The target is a RamA family antibiotic efflux transcriptional regulator from Enterobacteriaceae.

Target sequence: MNFSALVVESIADWIDHNIHQPLRIEEVARYAGYSKWHFQRLFLECKGTSLGRYIRERKLCLAAEDLRNTQERIVDISMKYGFESQQTFNRLFTRNFSLSPGNYRKQQAKTHR

Starting minibinder sequence: PRLSDEELLALLRSGEGRGEVIRIFVRQQAEDGARDLQEHGPLSPRELRRRVTAIVDDQLDEVDGVTAEERAAAVEAQLARIEELLEEAARQ

Here is the predicted structure of the unmutated complex.
């Protein structure tokens, strides 16, 4: 594994542990010590998905956990993970999980009976 | 003057002048992309398209109401502009 790939994996792990805050691509690239465009190039090559998509999917997974494990309002979950609106959150969540956040919560409640 | 990712996203979400804001985004990314390709080596046409598509999707996924046509146009515009910038650099 080359040095650039080790850096990308280290940053991916750091993203996973710091995902509770809004992370901006420019800030992540600066943290890694690369220009934004170059780091995104390396990240795509090493991980097979874009940096922005990786961050977004991690946030959606955490939101899904909150839907399963809490009674927080969907609007509050969307704001917690830094989505601009519930509409944006609903669209991205449904694309990722094939269910609206509300239907996801309902389906998971039936599964845990 | 260049706009930050945050400023671009805010303008896109406002909905006002979205076409022009997308054009500004495309121009800035193409400038950065051309510079990266000059500094770090070329990408195959397939890899470049994959990379440009990812950049466009990362920005526009955060914005409600962007059509597939607008996304495709942004990708093609960025690719074309990168090629123009690289050709200009080669002539100097």
């Amino acid at each position: 594994m080359n040095f650039s790939a080790l850096v990308v994996e280290s940053i991916a792990d750091w993203i996973d542990h710091n995902i509770h805050q809004p992370l901006r691509i420019e800030e992540v690239a600066r943290y890694a010590g690369y220009s934004k465009w170059h780091f995104q190039r390396l990240f795509l090559e090493c991980k097979g998905t874009s940096l922005g998509r990786y961050i977004r999917e991690r946030k959606l997974c955490l939101a899904a956990e909150d839907l399963r494990n809490t009674q927080e309002r969907i609007v509050d979950i969307s704001m917690k993970y830094g989505f601009e609106s519930q509409q944006t959150f609903n669209r991205l969540f449904t694309r990722n999980f094939s269910l609206s956040p509300g239907n996801y919560r309902k389906q998971q409640a039936k599964t845990h009976r | 003057p260049r706009l930050s990712d945050e400023e671009l996203l805010a303008l896109l979400r406002s909905g006002e002048g979205r076409g022009e804001v997308i054009r500004i985004f495309v121009r800035q990314q193409a400038e950065d992309g051309a510079r990266d390709l000059q500094e770090h080596g070329p990408l195959s046409p397939r890899e470049l398209r994959r990379r440009v598509t990812a950049i466009v999707d990362d920005q526009l996924d955060e914005v409600d109401g962007v059509t597939a046509e607008e996304r495709a146009a942004a990708v093609e515009a960025q690719l074309a502009r990168i090629e123009e910038l690289l050709e200009e650099a080669a002539r100097q």

All structures and binding outcomes here are computed predictions, not measurements.

## Candidate 1

Binder Ile55, in helix 3, rests against target Trp37. What is the predicted binding verdict on Ile55 to Leu?

Result: Indifferent, with no real change. Leucine keeps that contact and reaches target Gln40, so either isomer seems to fit. The starting sequence remains the working design, replaced only when a candidate improves on it.

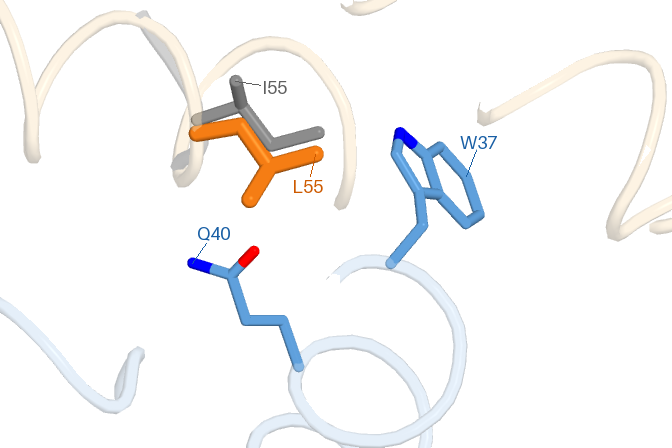
Ile55 to Leu beside target Trp37 and Gln40, with the old side chain gray, the new orange and target residues blue. Only one of the repeated predictions is pictured each time, with dashes for its possible hydrogen bonds; only those that persist from model to model count as bonds in the text.

## Candidate 2

In binder helix 2, Gln29 hydrogen-bonds through its backbone to target Trp37, which Gly33 only grazes. Is Gln29 to Glu with Gly33 to Ala predicted to bind better, worse or the same?

Result: About the same. Glu29 trades the hydrogen bond for a salt bridge to target Lys36, and Ala33 meets the tryptophan, without net benefit.

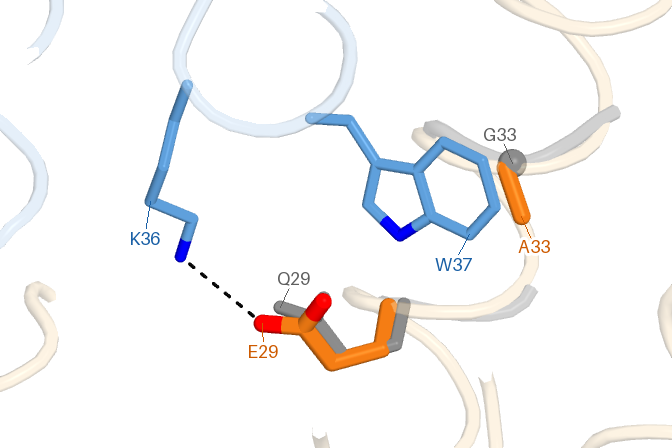
Gln29 to Glu and Gly33 to Ala, with target Lys36 and Trp37.

## Candidate 3

Binder Asp5, in helix 1, pairs with target Lys36 near the like-charged Glu26, while binder Asp32 lies against target Trp37. Is Asp5 to Tyr with Asp32 to Ile expected to be affinity-enhancing, affinity-reducing or neutral?

Result: Strongly affinity-reducing. No reliable bound arrangement emerges. Losing negative charge near target Lys36 may matter, but neither mutation can be singled out.

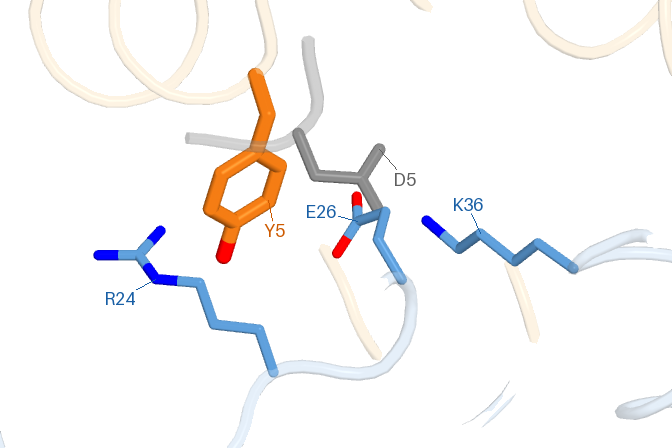
Asp5 to Tyr, with target Arg24, Glu26 and Lys36.

## Candidate 4

Binder Gly33 just brushes target Trp37. With Gly33 to Val, does the modelled binder hold on as well as before?

Result: No, far less well, and its placement becomes uncertain. Since alanine is tolerated here alongside Glu29, branched valine probably exceeds the room beside the tryptophan.

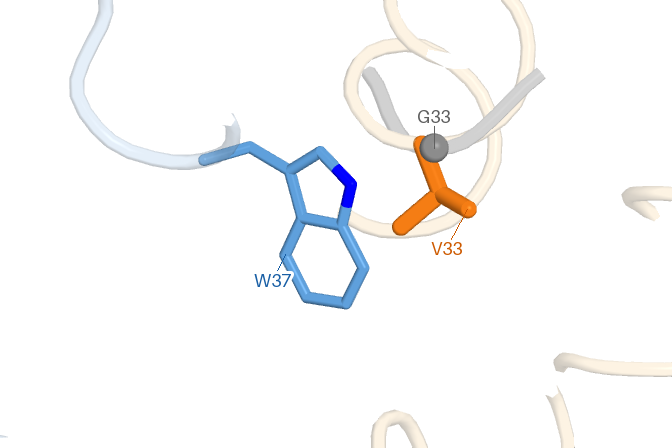
Gly33 to Val, with target Trp37.

## Candidate 5

Binder Glu62, in helix 3, forms a salt bridge with target Arg56. True or false: Glu62 to Asp is predicted to outperform the working design.

Result: False, it underperforms. The bridge survives, but neighboring contacts go, including binder Val63's backbone hydrogen bond to target Arg91. The shorter acid may pull the adjoining loop out of position.

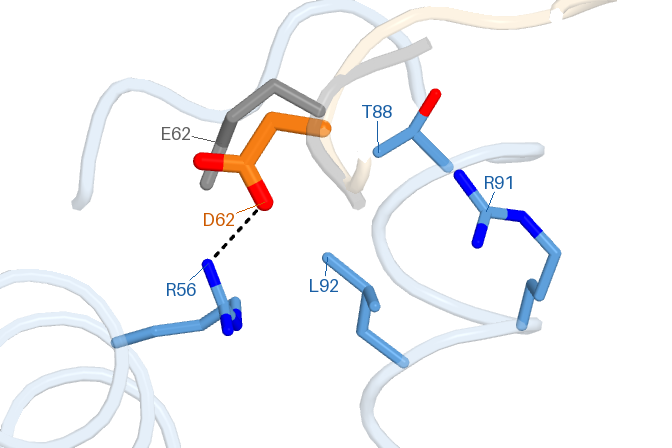
Glu62 to Asp, with target Arg56, Thr88, Arg91 and Leu92.

## Candidate 6

Binder Ala10, in helix 1, has no lasting target contact, and Gln29's backbone bonds to target Trp37. True or false: Ala10 to Glu with Gln29 to Glu changes predicted binding very little.

Result: False; it improves, and both mutations enter the working design. Glu29 keeps the backbone bond and adds a salt bridge to target Lys36, while Glu10 finds no steady partner. The bridge may help, but it also appears in the neutral candidate 2, so neither mutation earns sole credit.

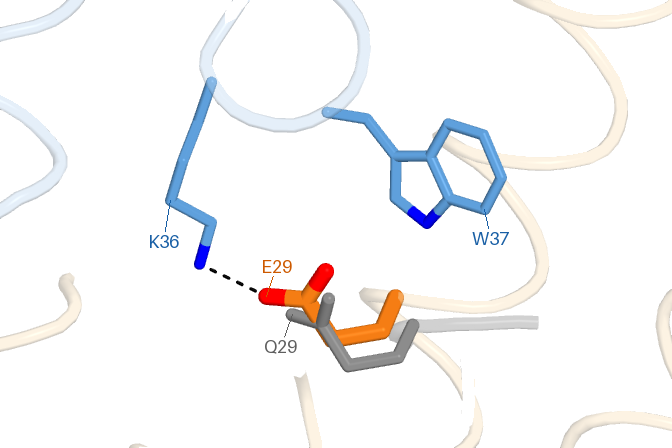
Gln29 to Glu, with target Lys36 and Trp37.

## Candidate 7

Binder Asp36, in helix 2, touches target Trp37 and His38, hydrogen-bonds to that histidine and pairs with target Arg41. What is the computed verdict on Asp36 to Ser?

Result: Unfavorable, with much weaker predicted binding. Serine keeps only the tryptophan contact, probably because it lacks the reach and charge for the polar partners.

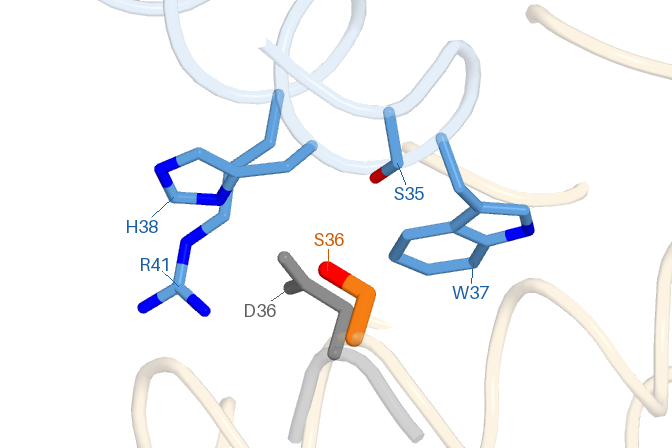
Asp36 to Ser, with target Ser35, Trp37, His38 and Arg41.

## Candidate 8

Binder Arg13, in helix 1, leans on target Glu84, and binder His40, in helix 2, on target His38. Is Arg13 to Leu with His40 to Ser predicted to bind better, worse or the same?

Result: Far worse. Without a trustworthy model of the complex, the loss cannot be traced to either contact.

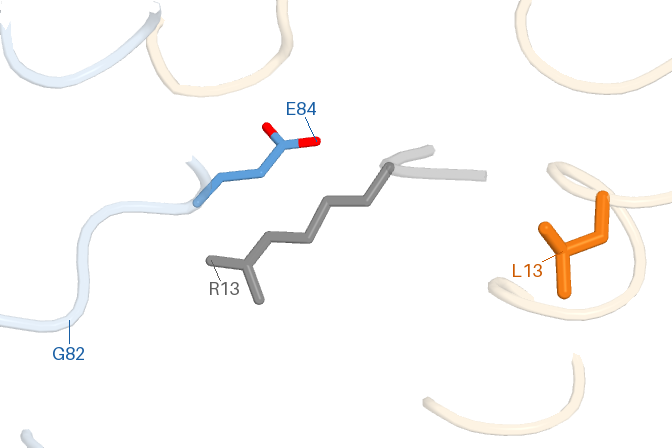
Arg13 to Leu laid onto the earlier design's pose, with target Gly82 and Glu84.

## Candidate 9

Binder Arg13 contacts target Glu84, while the backbone of binder Gly41, in a loop, bonds to target Arg41. How would you classify the expected affinity effect of Arg13 to Tyr with Gly41 to Ile?

Result: Strongly affinity-reducing, with no dependable docking. Both candidates that replace Arg13 fare badly, suggesting its charge matters, but each carries another mutation, and this loop may need glycine's flexibility.

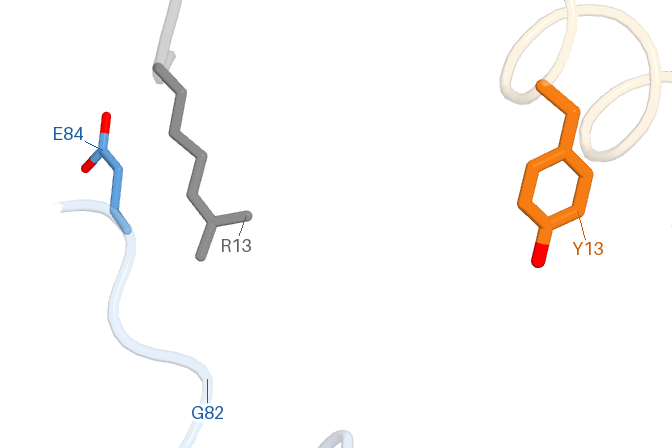
Arg13 to Tyr laid onto the earlier design's pose, with target Gly82 and Glu84.

## Candidate 10

The binder's own Glu84, in helix 4, makes no persistent target contact. With Glu84 to Ala, is the binder expected to hold on as well?

Result: No, less well. Alanine has no steady partner either, so the contacts do not explain the loss.

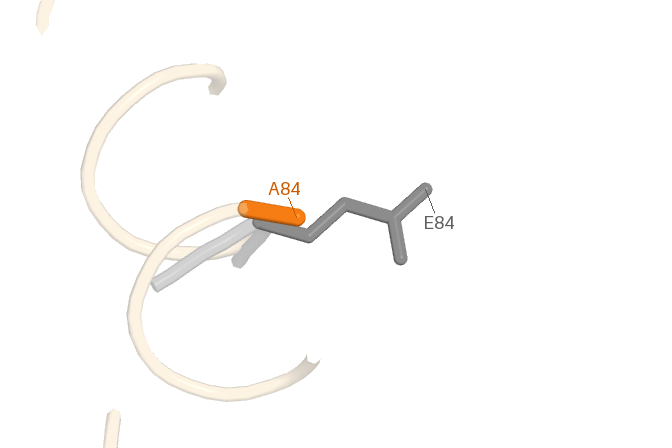
Binder Glu84 to Ala, with no target residue close enough to draw.

## Candidate 11

Binder Asp36 engages target Trp37, His38 and Arg41. True or false: Asp36 to Gln would beat the working design in predicted binding.

Result: False, it underperforms. Glutamine touches the same residues and hydrogen-bonds to the arginine, but loses the salt bridge and the bond to the histidine. Its retained packing may explain why it costs less than serine.

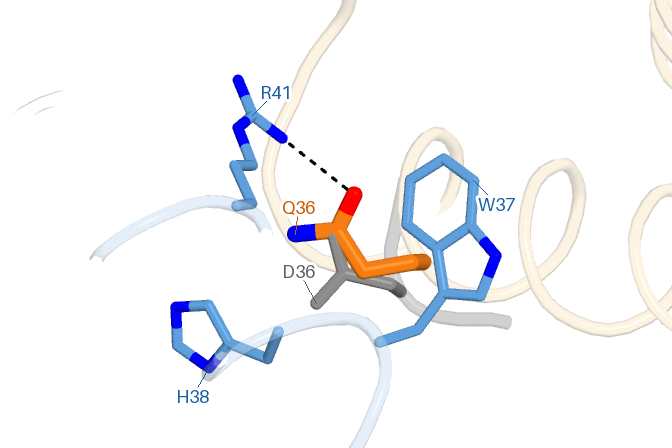
Asp36 to Gln, with target Trp37, His38 and Arg41.

## Candidate 12

Binder Arg51, in helix 3, pairs with target Glu45 and lies against target Leu44 and the like-charged Arg41. True or false: Arg51 to Leu changes computed binding very little.

Result: False; it improves greatly, and Leu51 joins the working design. Leucine nestles among target Trp37, Gln40, Arg41 and Leu44. Nonpolar packing and relief of charge repulsion probably outweigh the lost salt bridge.

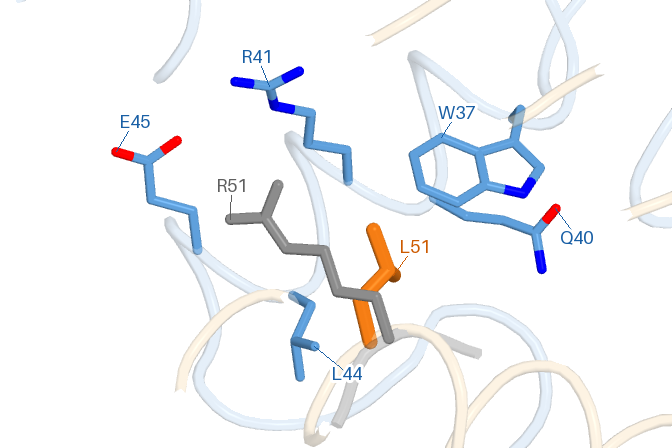
Arg51 to Leu, with target Trp37, Gln40, Arg41, Leu44 and Glu45.

## Candidate 13

Binder Asp64, in the loop after helix 3, forms a salt bridge with target Arg91. What is the predicted verdict on Asp64 to Ser?

Result: Indifferent. Serine touches target Gln87 and hydrogen-bonds to target Thr88. Either these contacts compensate or the bridge contributes little.

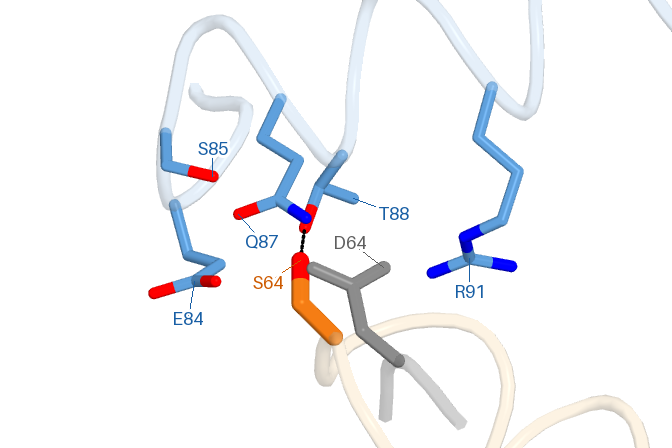
Asp64 to Ser, with target Glu84, Ser85, Gln87, Thr88 and Arg91.

## Candidate 14

Binder Arg50, in helix 3, touches target Leu44 and bonds to target Gly48's backbone; binder Asp64 pairs with target Arg91. Is Arg50 to Ile with Asp64 to Gln modelled as better, worse or the same?

Result: Worse. Ile50 keeps only the leucine contact, and Gln64 exchanges the bridge for a hydrogen bond to target Gln87. Because position 64 tolerates serine, losing Arg50's hydrogen bond is the likelier cause, though it is not tested alone.

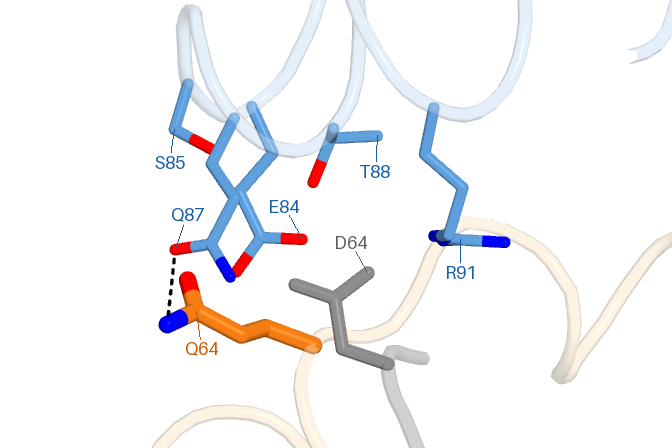
Asp64 to Gln, with target Glu84, Ser85, Gln87, Thr88 and Arg91.

## Candidate 15

Binder Asp64 still pairs with target Arg91. Is Asp64 to Ala predicted to be affinity-enhancing, affinity-reducing or neutral?

Result: Neutral. Alanine only skims target Gln87 and Thr88, and binder Asp61 loses its bridge to target Arg56 as other contacts form elsewhere. Position 64 apparently needs no polar group.

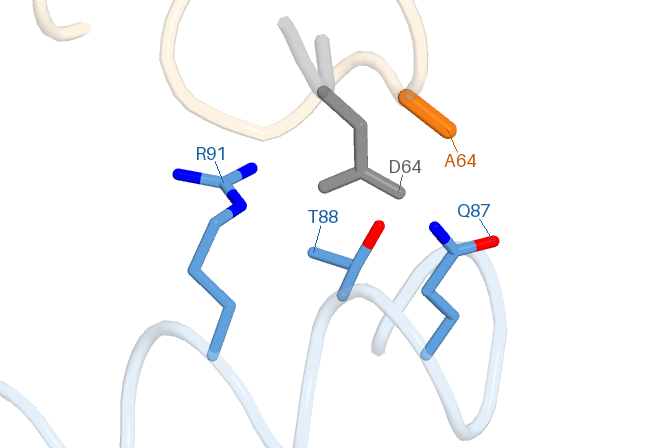
Asp64 to Ala, with target Gln87, Thr88 and Arg91.

## Candidate 16

Binder Pro42, in the loop after helix 2, bonds through its backbone to target Arg41. With Pro42 to Asp, does the modelled binder hold on as well?

Result: Yes, about as well. Aspartate hardly reaches the arginine and forms no salt bridge. New contacts from binder Asp64 to target Ser85 and Thr88 may offset the lost bond.

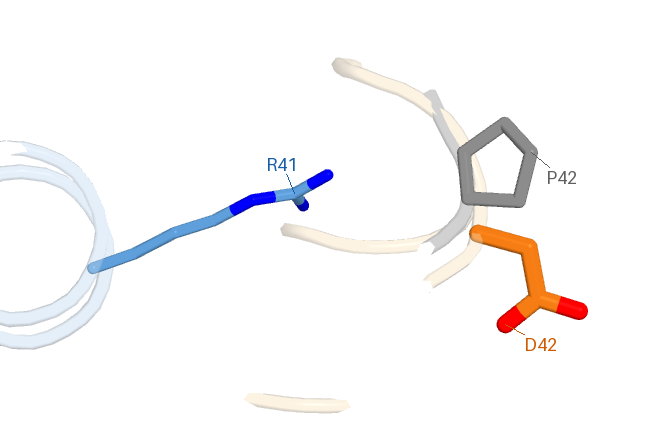
Pro42 to Asp, with target Arg41.

## Candidate 17

Binder Asp5 pairs with target Lys36 beside the acidic target Glu26. True or false: Asp5 to His is expected to outperform the working design.

Result: False, the two roughly tie. His5 rests on the glutamate and bonds to it through its own backbone. Removing an attraction and a repulsion together may balance out.

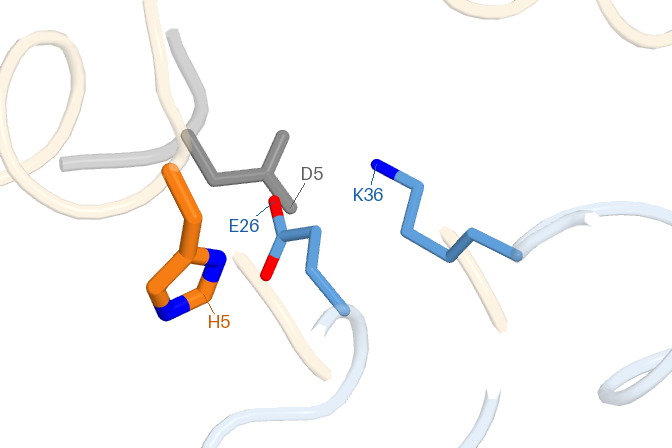
Asp5 to His, with target Glu26 and Lys36.

## Candidate 18

Binder Gln59, in helix 3, has no stable target partner, and binder Arg71, in helix 4, sits near target Arg91 and Arg95. True or false: Gln59 to Tyr with Arg71 to Thr changes predicted binding very little.

Result: True. Neither new residue steadily engages the target, and the repulsion removed may have been mild.

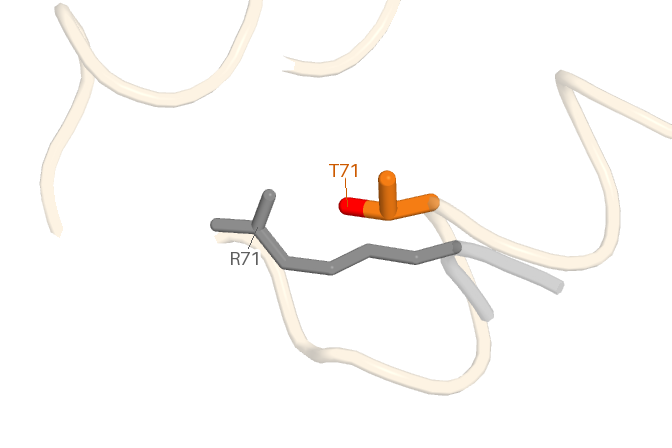
Arg71 to Thr, with no target residue close enough to draw.

## Candidate 19

Binder Leu43, in a loop, lies against target Arg41, and binder Ile55 against target Trp37. What is the computed verdict on Leu43 to Glu with Ile55 to Val?

Result: Unfavorable, with weaker predicted binding. Glu43 gains a bridge to the arginine but approaches the like-charged target Glu45. Val55 scarcely reaches the tryptophan, and binder Leu51 loses touch with target Gln40. Repulsion, looser packing or both could be responsible.

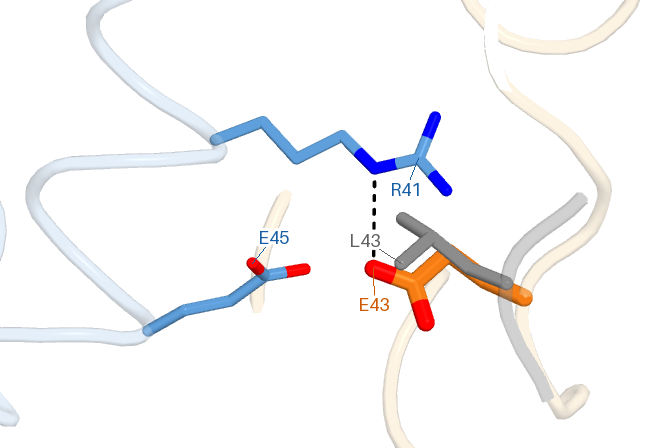
Leu43 to Glu, with target Arg41 and Glu45.

## What the predictions favor

The best design is candidate 12, carrying Ala10 to Glu, Gln29 to Glu and Arg51 to Leu. It is predicted to bind far better than the start, with a confidently modelled interface.

Final sequence: PRLSDEELLELLRSGEGRGEVIRIFVRQEAEDGARDLQEHGPLSPRELRRLVTAIVDDQLDEVDGVTAEERAAAVEAQLARIEELLEEAARQ

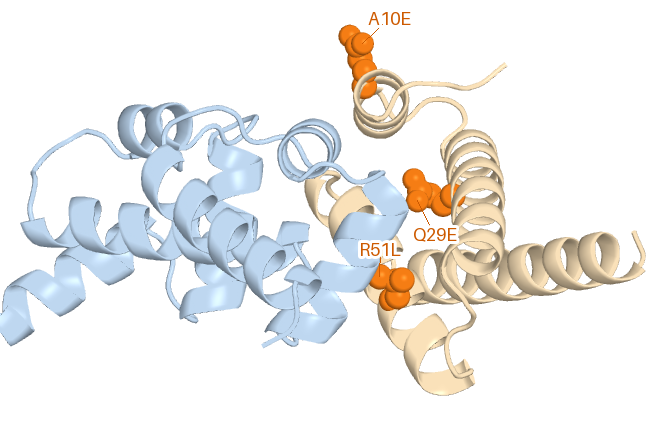
The final complex, with the target pale blue, the binder pale orange and side chains that differ from the start as orange spheres.

The predictions favor nonpolar packing around target Trp37, with leucine at binder position 51 and isoleucine or leucine at 55. They also favor acids facing the target's basic residues: binder Asp36 for Arg41, the longer Glu62 for Arg56, and Glu29 for Lys36 when accompanied by Glu10. Binder Asp58 and Asp61 also pair with target arginines, though neither is varied. Position 64 accepts serine or alanine, and position 5 accepts histidine.

On the binder, the predictions argue against arginine at 51, valine at 33, a neutral replacement at 36 and alanine at 84. Less certainly, since the evidence comes from paired mutations, they favor keeping Arg13, Asp32, His40, Gly41, Leu43 and Arg50.